# Side-chain swaps in a nanobody directed at a YfcL family protein

The target is a YfcL family protein from Alteromonadaceae, or possibly one domain of it.

Target sequence: MLPPAAAPQSVVEKIAKIESALDDVVNHGSDDELFIASYLQGHFAVEARQLEMQENATITLLDEKMQESLQQAFANNELEGDDAARVSALWAKLMSESR

Starting nanobody, numbered sequentially along the chain: QVQLQESGGGLVQPGGSLRLSCAASGDVVEIHMAGWYRQAPGHQRELVAVKLNDRHALYTESVKGRFTISRDNARKMVYLQMNSLKPEDTAVYYCNAYAFVLEGGLVALREYWGQGTQVTVSS

Predicted starting complex, target first:
């Protein structure tokens, strides 16, 4: 059982939209897109769950936390160069579509 | 402390089969995605297979139709069934997982690697 969200309802709704869009890519994308989307899904799940607990949450803060999470993962690893750029591009696309 | 431990490697003749297992231990909430990579001497590590979720898996072209990846999140296990083995499959095989884990009462996503298990296919 998940604790109730503290974040504004508009932020919770945007998070749900992004979750749905990621699920669509995972279910309907090419093999290459599936890996990228699944990788991004994991980072998003962590950041979204934490953000839902913050009364001051905004979509801008979500974007900032996601960029930090991805940049740290890229610096520590292991995604080949094209994959990191593709993860970042997918995130940017999702942010522009979920406004 | 989360750890991945591989088992099931060994020596096998061409055309044979092996089943690799990978056990995740520690404060693992759920394996998000997990896979197998391999490295032969003198080569870079390459993806063999990755299980992305309950429905989707990806394979490198040279193993399609011969290898099957699966996972059991209830037991925190990842498996690689390897059939019709060829000498070019000889490598150290590494388990890799991105898992949701508990750190100080918070869930975090972390990447883990096993220490590797040798698979040798020799005529």
């Amino acid at each position: 059982m998940l604790p109730p969200a503290a974040a504004p309802q508009s932020v919770v709704e945007k998070i749900a939209k992004i979750e749905s869009a990621l699920d669509d890519v995972v279910n309907h994308g090419s093999d290459d897109e599936l890996f990228i989307a699944s990788y991004l899904q994991g980072h998003f799940a962590v950041e979204a769950r934490q953000l839902e607990m913050q009364e001051n949450a905004t979509i801008t803060l979500l974007d900032e936390k996601m960029q930090e999470s991805l940049q740290q993962a890229f610096a520590n690893n292991e995604l080949e160069g094209d994959d990191a750029a593709r993860v970042s591009a997918l995130w940017a696309k999702l942010m522009s579509e979920s406004r | 402390q989360v750890q991945l431990q591989e088992s099931g490697g060994g020596l096998v003749q061409p055309g044979g089969s092996l089943r690799l297992s990978c056990a995740a231990s520690g404060d693992v909430v759920e394996i998000h995605m997990a896979g197998w990579y391999r490295q032969a001497p003198g080569h870079q590590r390459e993806l063999v297979a990755v299980k992305l979720n309950d429905r989707h898996a990806l394979y490198t072209e040279s193993v399609k139709g011969r290898f099957t990846i699966s996972r059991d999140n209830a037991r925190k296990m990842v498996y690689l069934q390897m059939n019709s083995l060829k000498p070019e499959d000889t490598a150290v095989y590494y388990c890799n997982a991105y898992a949701f884990v508990l750190e100080g009462g918070l869930v975090a996503l972390r990447e883990y690697w096993g220490q590797g298990t040798q698979v040798t296919v020799s005529s």

All structures and binding effects described here are computed predictions, not measurements.

## Histidine in place of Leu52 and proline in place of His56

These two swaps in the nanobody's CDR2 are predicted to weaken binding relative to the starting design, which remains the baseline. Leu52 rests against target Leu34, Phe35 and Ser38, while His56 touches target Val26 and Leu34 and hydrogen-bonds to target Asn27. The mutant cannot be placed reliably, perhaps because histidine is too polar for the leucine's site or because proline distorts the loop.

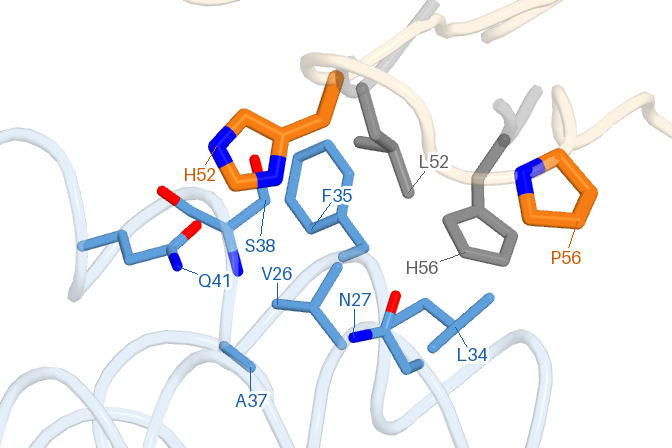
Histidine in place of Leu52 and proline in place of His56, overlaid on the earlier pose near target Val26, Asn27, Leu34 and Phe35, with old side chains gray, new ones orange and target residues blue. These views use one predicted model apiece and draw its polar contacts as dashes; the text follows the consensus of the predictions, so the two can differ.

## Tryptophan in place of Tyr98 and leucine in place of Phe100

This CDR3 mutant is a poorer predicted binder. In the baseline, Tyr98 meets target Tyr39, and Phe100 covers Gly42, Ala45 and Val46 on a target helix. Small residues such as glycine and alanine leave room for a flat ring, which leucine may imitate badly, but the mutant has no dependable pose to test this.

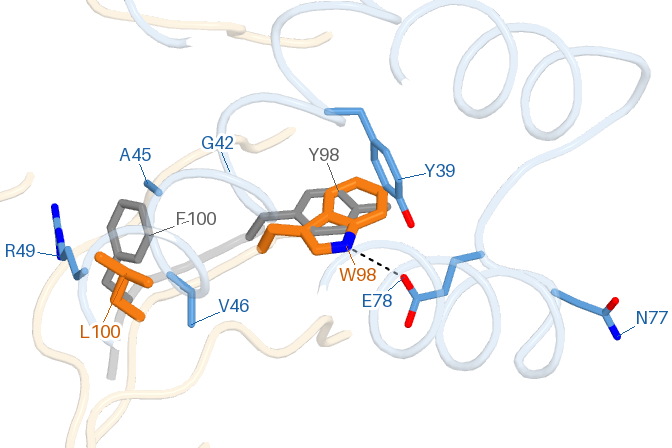
Tryptophan in place of Tyr98 and leucine in place of Phe100, near target Tyr39, Gly42, Ala45 and Val46.

## Glutamate in place of Asp54 and glutamine in place of Glu111

Predicted affinity is much higher with these swaps, and the mutant becomes the baseline. Position 54, in CDR2, has no persistent target contact before or after. In CDR3, Glu111 presses a negative charge against Glu78 in a target loop, whereas glutamine keeps the contact without the charge. The binder's Met33 also gains contact with target Tyr39. Relief of repulsion is the likeliest explanation, although neither swap is tested alone.

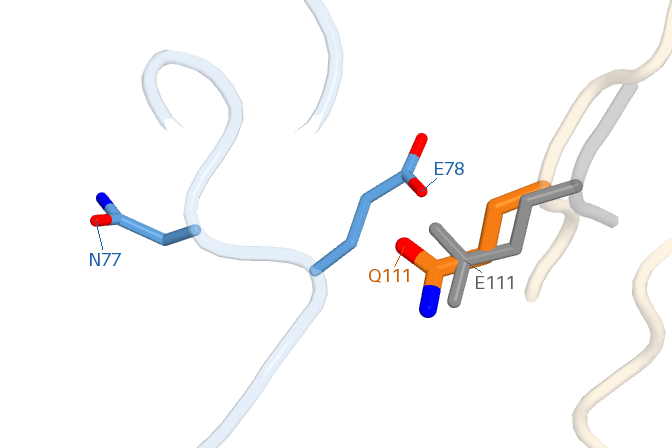
Glutamine in place of Glu111, beside target Asn77 and Glu78.

## Glycine in place of Phe100

This swap is predicted to weaken binding. Without the ring, position 100 loses target Gly42 and Val46, and the binder's His32 loses its contact with target Gln41 and its hydrogen bonds to the target backbone at Ser38 and Gly42. Binder Glu30 forms a salt bridge with target Arg49, and binder Leu106 and Val107 settle against target Gln50 and Val46, respectively, but these gains apparently do not compensate.

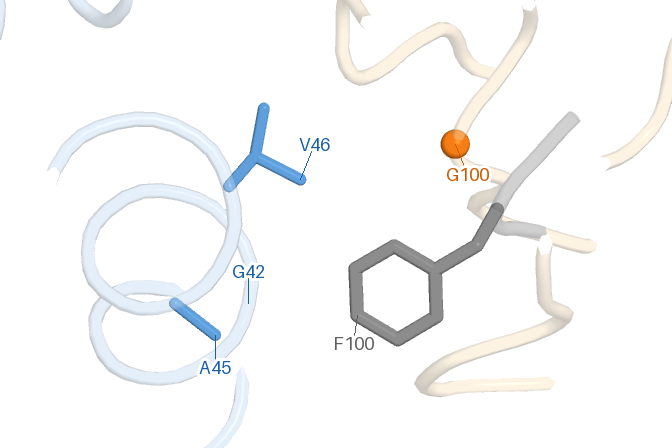
Glycine in place of Phe100, facing target Gly42, Ala45 and Val46.

## Glutamine in place of Leu52 and leucine in place of His56

The mutant is far inferior by the predicted score and has no credible pose. In the baseline, both residues touch target Leu34, and the backbone of Leu52 hydrogen-bonds to target Ser38. A polar amide may suit this largely hydrophobic patch poorly, though the second swap could also be responsible.

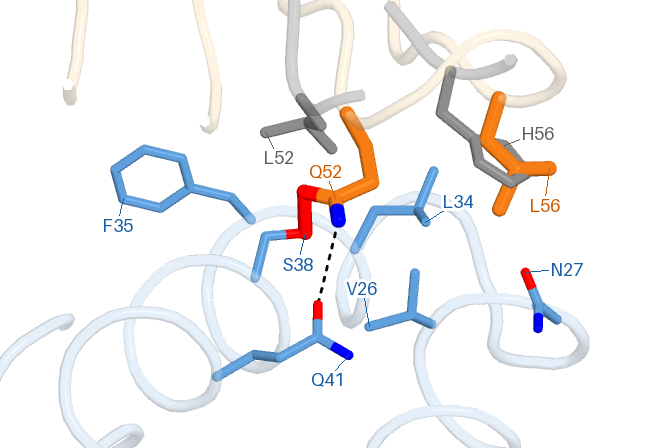
Glutamine in place of Leu52 and leucine in place of His56, near target Val26, Leu34, Phe35 and Ser38.

## Phenylalanine in place of Leu52 and proline in place of Ala108

Predicted affinity is much lower for this pair, and the binding position is uncertain. Ala108, in CDR3, only grazes target Val46, but proline could reshape its loop. Alternatively, phenylalanine may be too bulky for the space beside target Leu34 and Phe35.

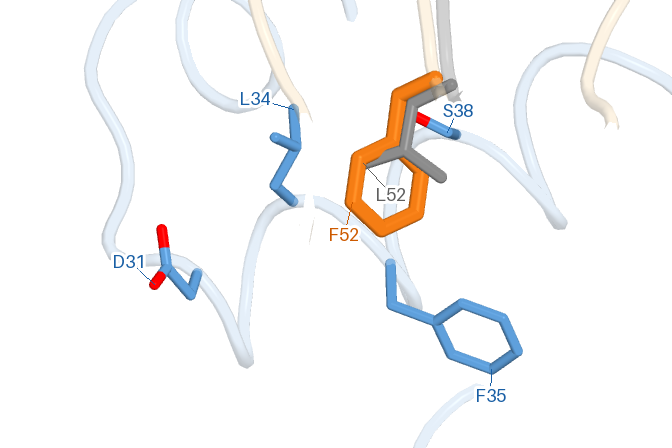
Phenylalanine in place of Leu52, near target Leu34, Phe35 and Ser38.

## Phenylalanine in place of His56

On its own, this swap is predicted to weaken binding greatly. His56 lies against target Val26 and Leu34, which might seem to invite a hydrophobic ring, yet the mutant finds no reliable pose. Histidine's smaller size or its polarity may matter.

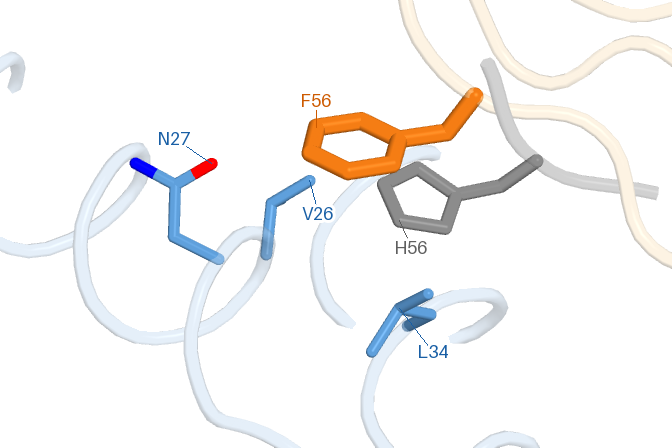
Phenylalanine in place of His56, near target Val26, Asn27 and Leu34.

## Tryptophan in place of Met33 and tyrosine in place of His56

The result is a much poorer predicted binder, with no well-defined complex. Met33, in CDR1, fits against target Phe35, Ser38 and Tyr39, where a rigid indole may not follow the surface as a flexible chain does. Tyrosine also enlarges position 56, so the cause is ambiguous.

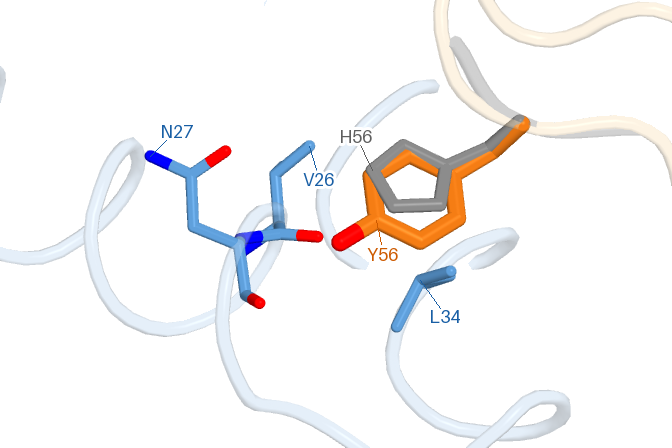
Tyrosine in place of His56, overlaid on the earlier pose near target Val26, Asn27 and Leu34.

## Tyrosine in place of Leu58 and serine in place of Leu106

Together these swaps are predicted to weaken binding sharply. Leu58, in CDR2, leans on target Asp31, while Leu106, in CDR3, just brushes target Gln50. These modest contacts do not explain why the mutant lacks a trustworthy pose.

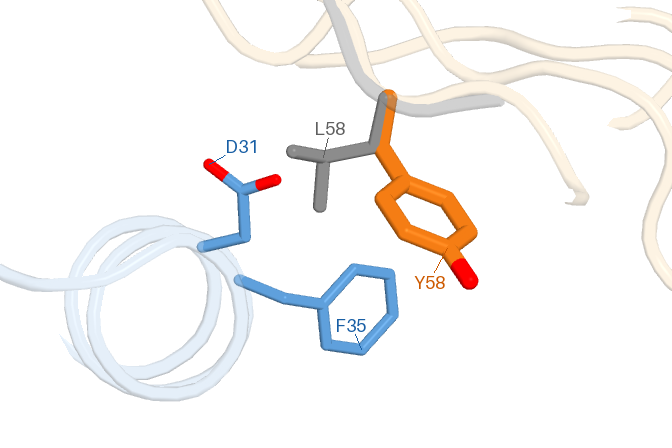
Tyrosine in place of Leu58, overlaid on the earlier pose near target Asp31 and Phe35.

## Alanine in place of His32 and phenylalanine in place of Leu58

Predicted affinity is far lower, and no pose is convincing. His32, in CDR1, touches target Gln41 and Gly42 and hydrogen-bonds to the target backbone at Ser38 and Gly42. An alanine side chain cannot make such bonds, although the added ring beside target Asp31 may contribute too.

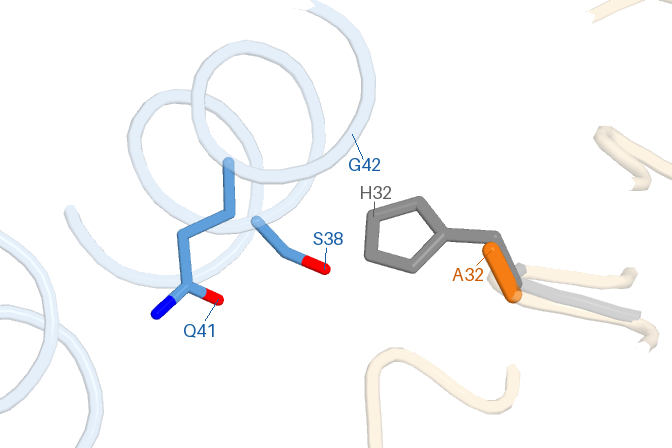
Alanine in place of His32, overlaid on the earlier pose near target Ser38, Gln41 and Gly42.

## Phenylalanine in place of Tyr98 and proline in place of Leu109

Predicted binding is essentially unchanged, and the baseline is kept. Position 98 gives up its contact and hydrogen bond with target Glu78, retains target Tyr39, and gains target Gly42 and His43. Position 109, also in CDR3, shifts from target Gly42 and His43 to His43 and Val46. The redistributed packing may offset the lost hydrogen bond.

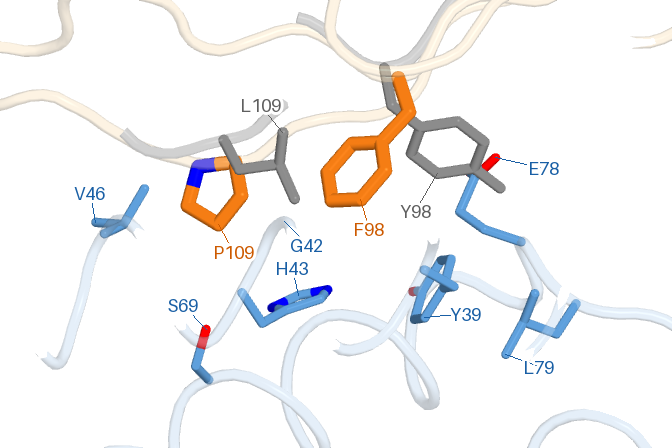
Phenylalanine in place of Tyr98 and proline in place of Leu109, near target Tyr39, Gly42, His43, Val46 and Glu78.

## Proline in place of Met33 and leucine in place of Tyr98

By the predicted score, this mutant is markedly inferior, and its placement is unresolved. Both original residues contact target Tyr39. Proline lacks methionine's reach, and leucine offers neither a ring nor a hydroxyl, so either could undermine that shared contact.

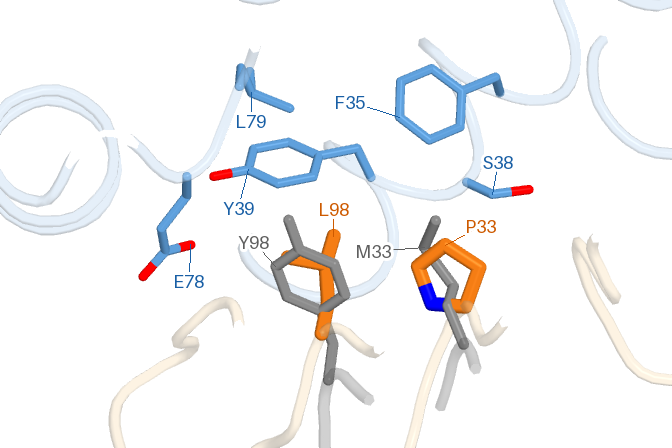
Proline in place of Met33 and leucine in place of Tyr98, near target Phe35, Ser38, Tyr39 and Glu78.

## Asparagine in place of Leu52

This single swap gives a far poorer predicted binder. Leucine's packing against target Leu34, Phe35 and Ser38 and its backbone hydrogen bond give way to glancing contacts with target Val26 and Ser38. Since the two side chains are similar in shape, the loss suggests a need for hydrophobic character.

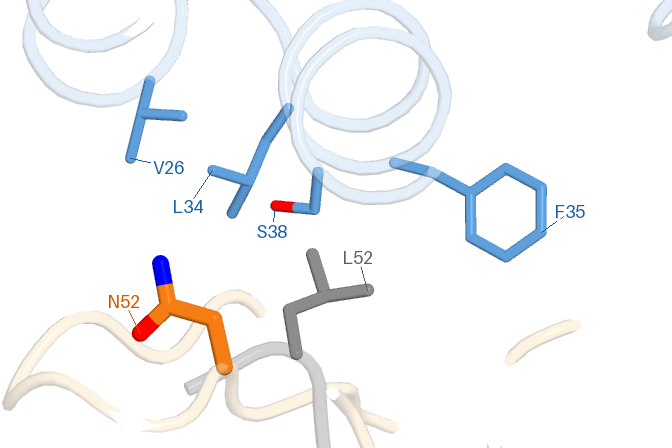
Asparagine in place of Leu52, near target Val26, Leu34, Phe35 and Ser38.

## Phenylalanine in place of Leu109

The swap is predicted to strengthen binding and is carried into the new baseline. Phenylalanine touches the same target residues as leucine, Gly42 and His43, and its flat face may cover them better. The binder's His32 meanwhile loses its contacts with target Gln41 and Gly42, including one hydrogen bond, so the contacts alone do not account for the gain.

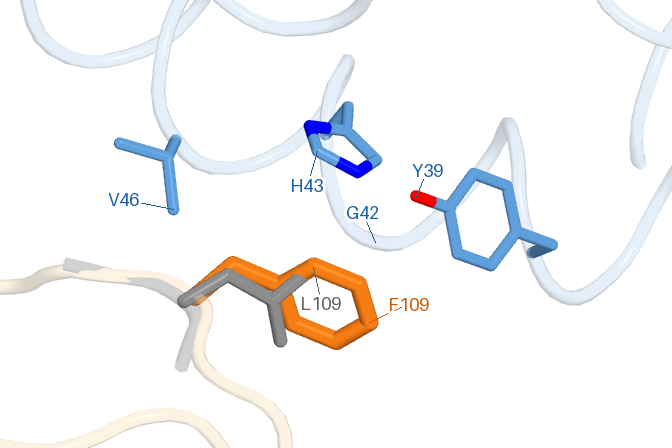
Phenylalanine in place of Leu109, near target Gly42 and His43.

## Tryptophan in place of Leu52 and leucine in place of Tyr98

With both swaps, predicted affinity is much lower. Tryptophan keeps target Leu34 but trades target Phe35 for Val26. Leucine touches target Phe35 and Tyr39 but loses the hydrogen bond to the backbone of target Glu78. Binder His32 gains contacts with target Ser38 and Gln41, yet Met33 loses target Ser38 and Tyr39, and binder Val50 loses target Phe35. The central packing appears to be disturbed.

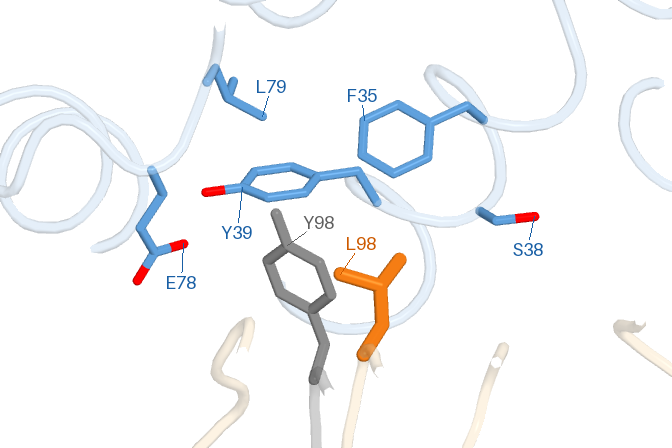
Leucine in place of Tyr98, near target Phe35, Tyr39 and Glu78.

## Leucine in place of His56 and threonine in place of Phe109

This combination is predicted to weaken binding severely and yields no reliable complex. It removes one ring from beside target Leu34 and another from target Gly42 and His43. Threonine may be too small and polar for the latter surface, but its effect is not isolated.

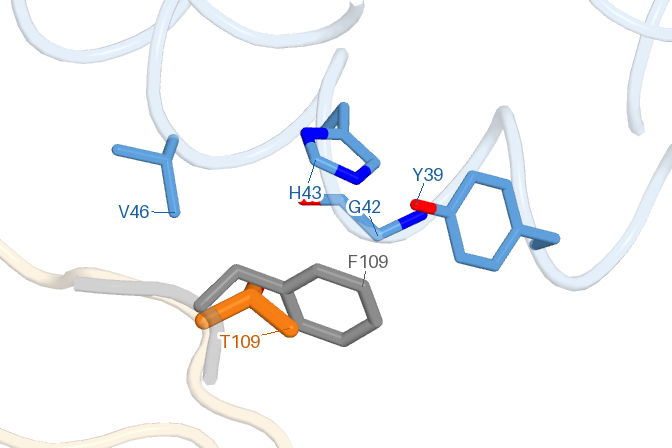
Threonine in place of Phe109, overlaid on the earlier pose near target Gly42 and His43.

## Valine in place of Met33

The mutant is a substantially poorer predicted binder. Valine retains target Phe35 but loses target Ser38 and Tyr39, presumably because it is too short. Target Phe35 also exchanges its contact with binder Val50 for one with binder Tyr98.

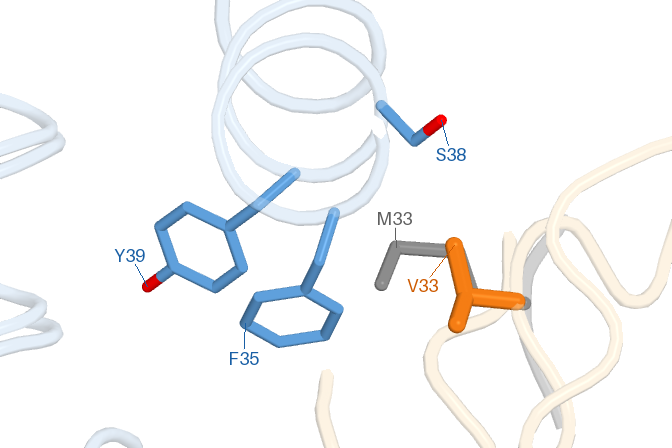
Valine in place of Met33, near target Phe35, Ser38 and Tyr39.

## Phenylalanine in place of His56, alongside Phe109

Against the current baseline, this swap is again predicted to weaken binding, though less drastically. Histidine touches only target Leu34, whereas phenylalanine also reaches target Val26 and Asn27. The broader contact brings no benefit, and the contacts do not reveal why.

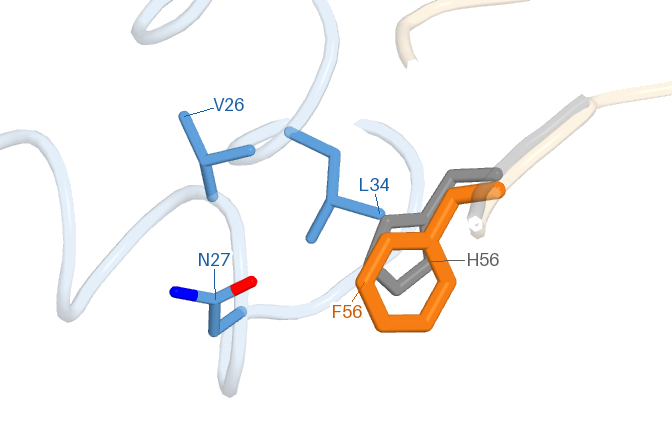
Phenylalanine in place of His56, beside target Val26, Asn27 and Leu34.

## Threonine in place of Gln111

Predicted affinity is about the same, so glutamine stays. Both residues lie against target Glu78. Glutamine hydrogen-bonds to its backbone and threonine also hydrogen-bonds to this residue, while binder Tyr98 loses its own bond there. An uncharged polar side chain seems sufficient.

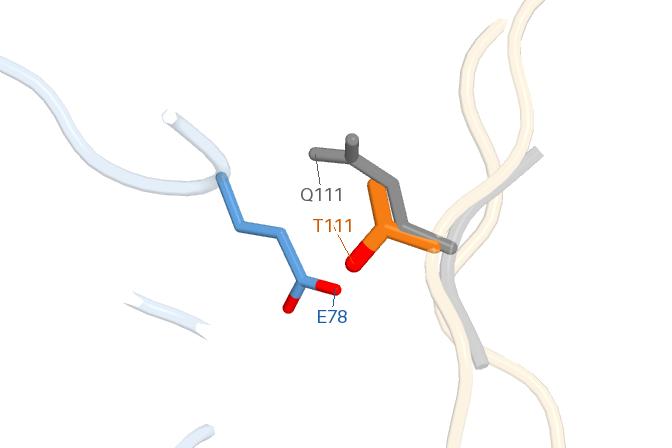
Threonine in place of Gln111, beside target Glu78.

## The final design and what the target favors

The best design carries glutamate in place of Asp54, phenylalanine in place of Leu109 and glutamine in place of Glu111. It is a far better predicted binder than the starting nanobody, and its interface is modelled with confidence.

Final sequence: QVQLQESGGGLVQPGGSLRLSCAASGDVVEIHMAGWYRQAPGHQRELVAVKLNERHALYTESVKGRFTISRDNARKMVYLQMNSLKPEDTAVYYCNAYAFVLEGGLVAFRQYWGQGTQVTVSS

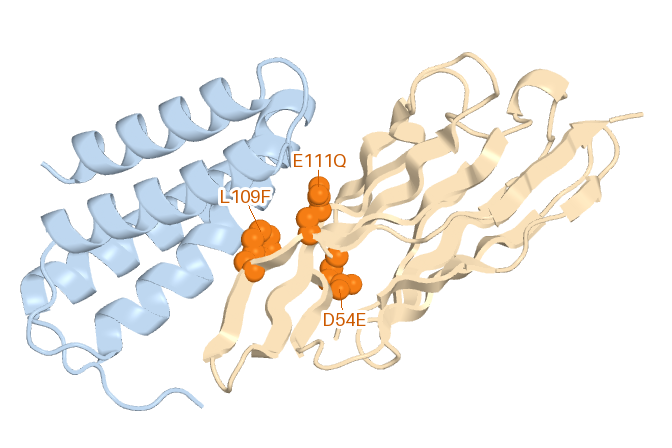
The final complex, with the target pale blue, the binder pale orange and the side chains that differ from the start as orange spheres.

The predictions favor hydrophobic side chains of the right shape along the target's helical surface. Around target Leu34, Phe35 and Tyr39, that means leucine at binder position 52 and a long, flexible methionine at 33, supported by Val50. Over target Gly42 and its neighbors, they favor phenylalanine at binder positions 100 and 109. An aromatic residue at 98 suits target Tyr39.

Polar groups complete the modelled interface. Binder His32 hydrogen-bonds to target Ser38 and binder Arg55 to target Asn27, while position 111 is best filled by a neutral hydrogen-bonding residue, glutamine or threonine, facing target Glu78. Binder His56 and Leu58 are worth retaining, though the evidence for Leu58 and His32 comes only from paired swaps.

The predictions argue against a negative charge beside target Glu78, a polar residue at binder position 52, a shortened side chain at 33 and removal of the ring at 100. They also discourage extra bulk in CDR2, since every mutant with a larger aromatic residue at 52, 56 or 58 is a poorer predicted binder.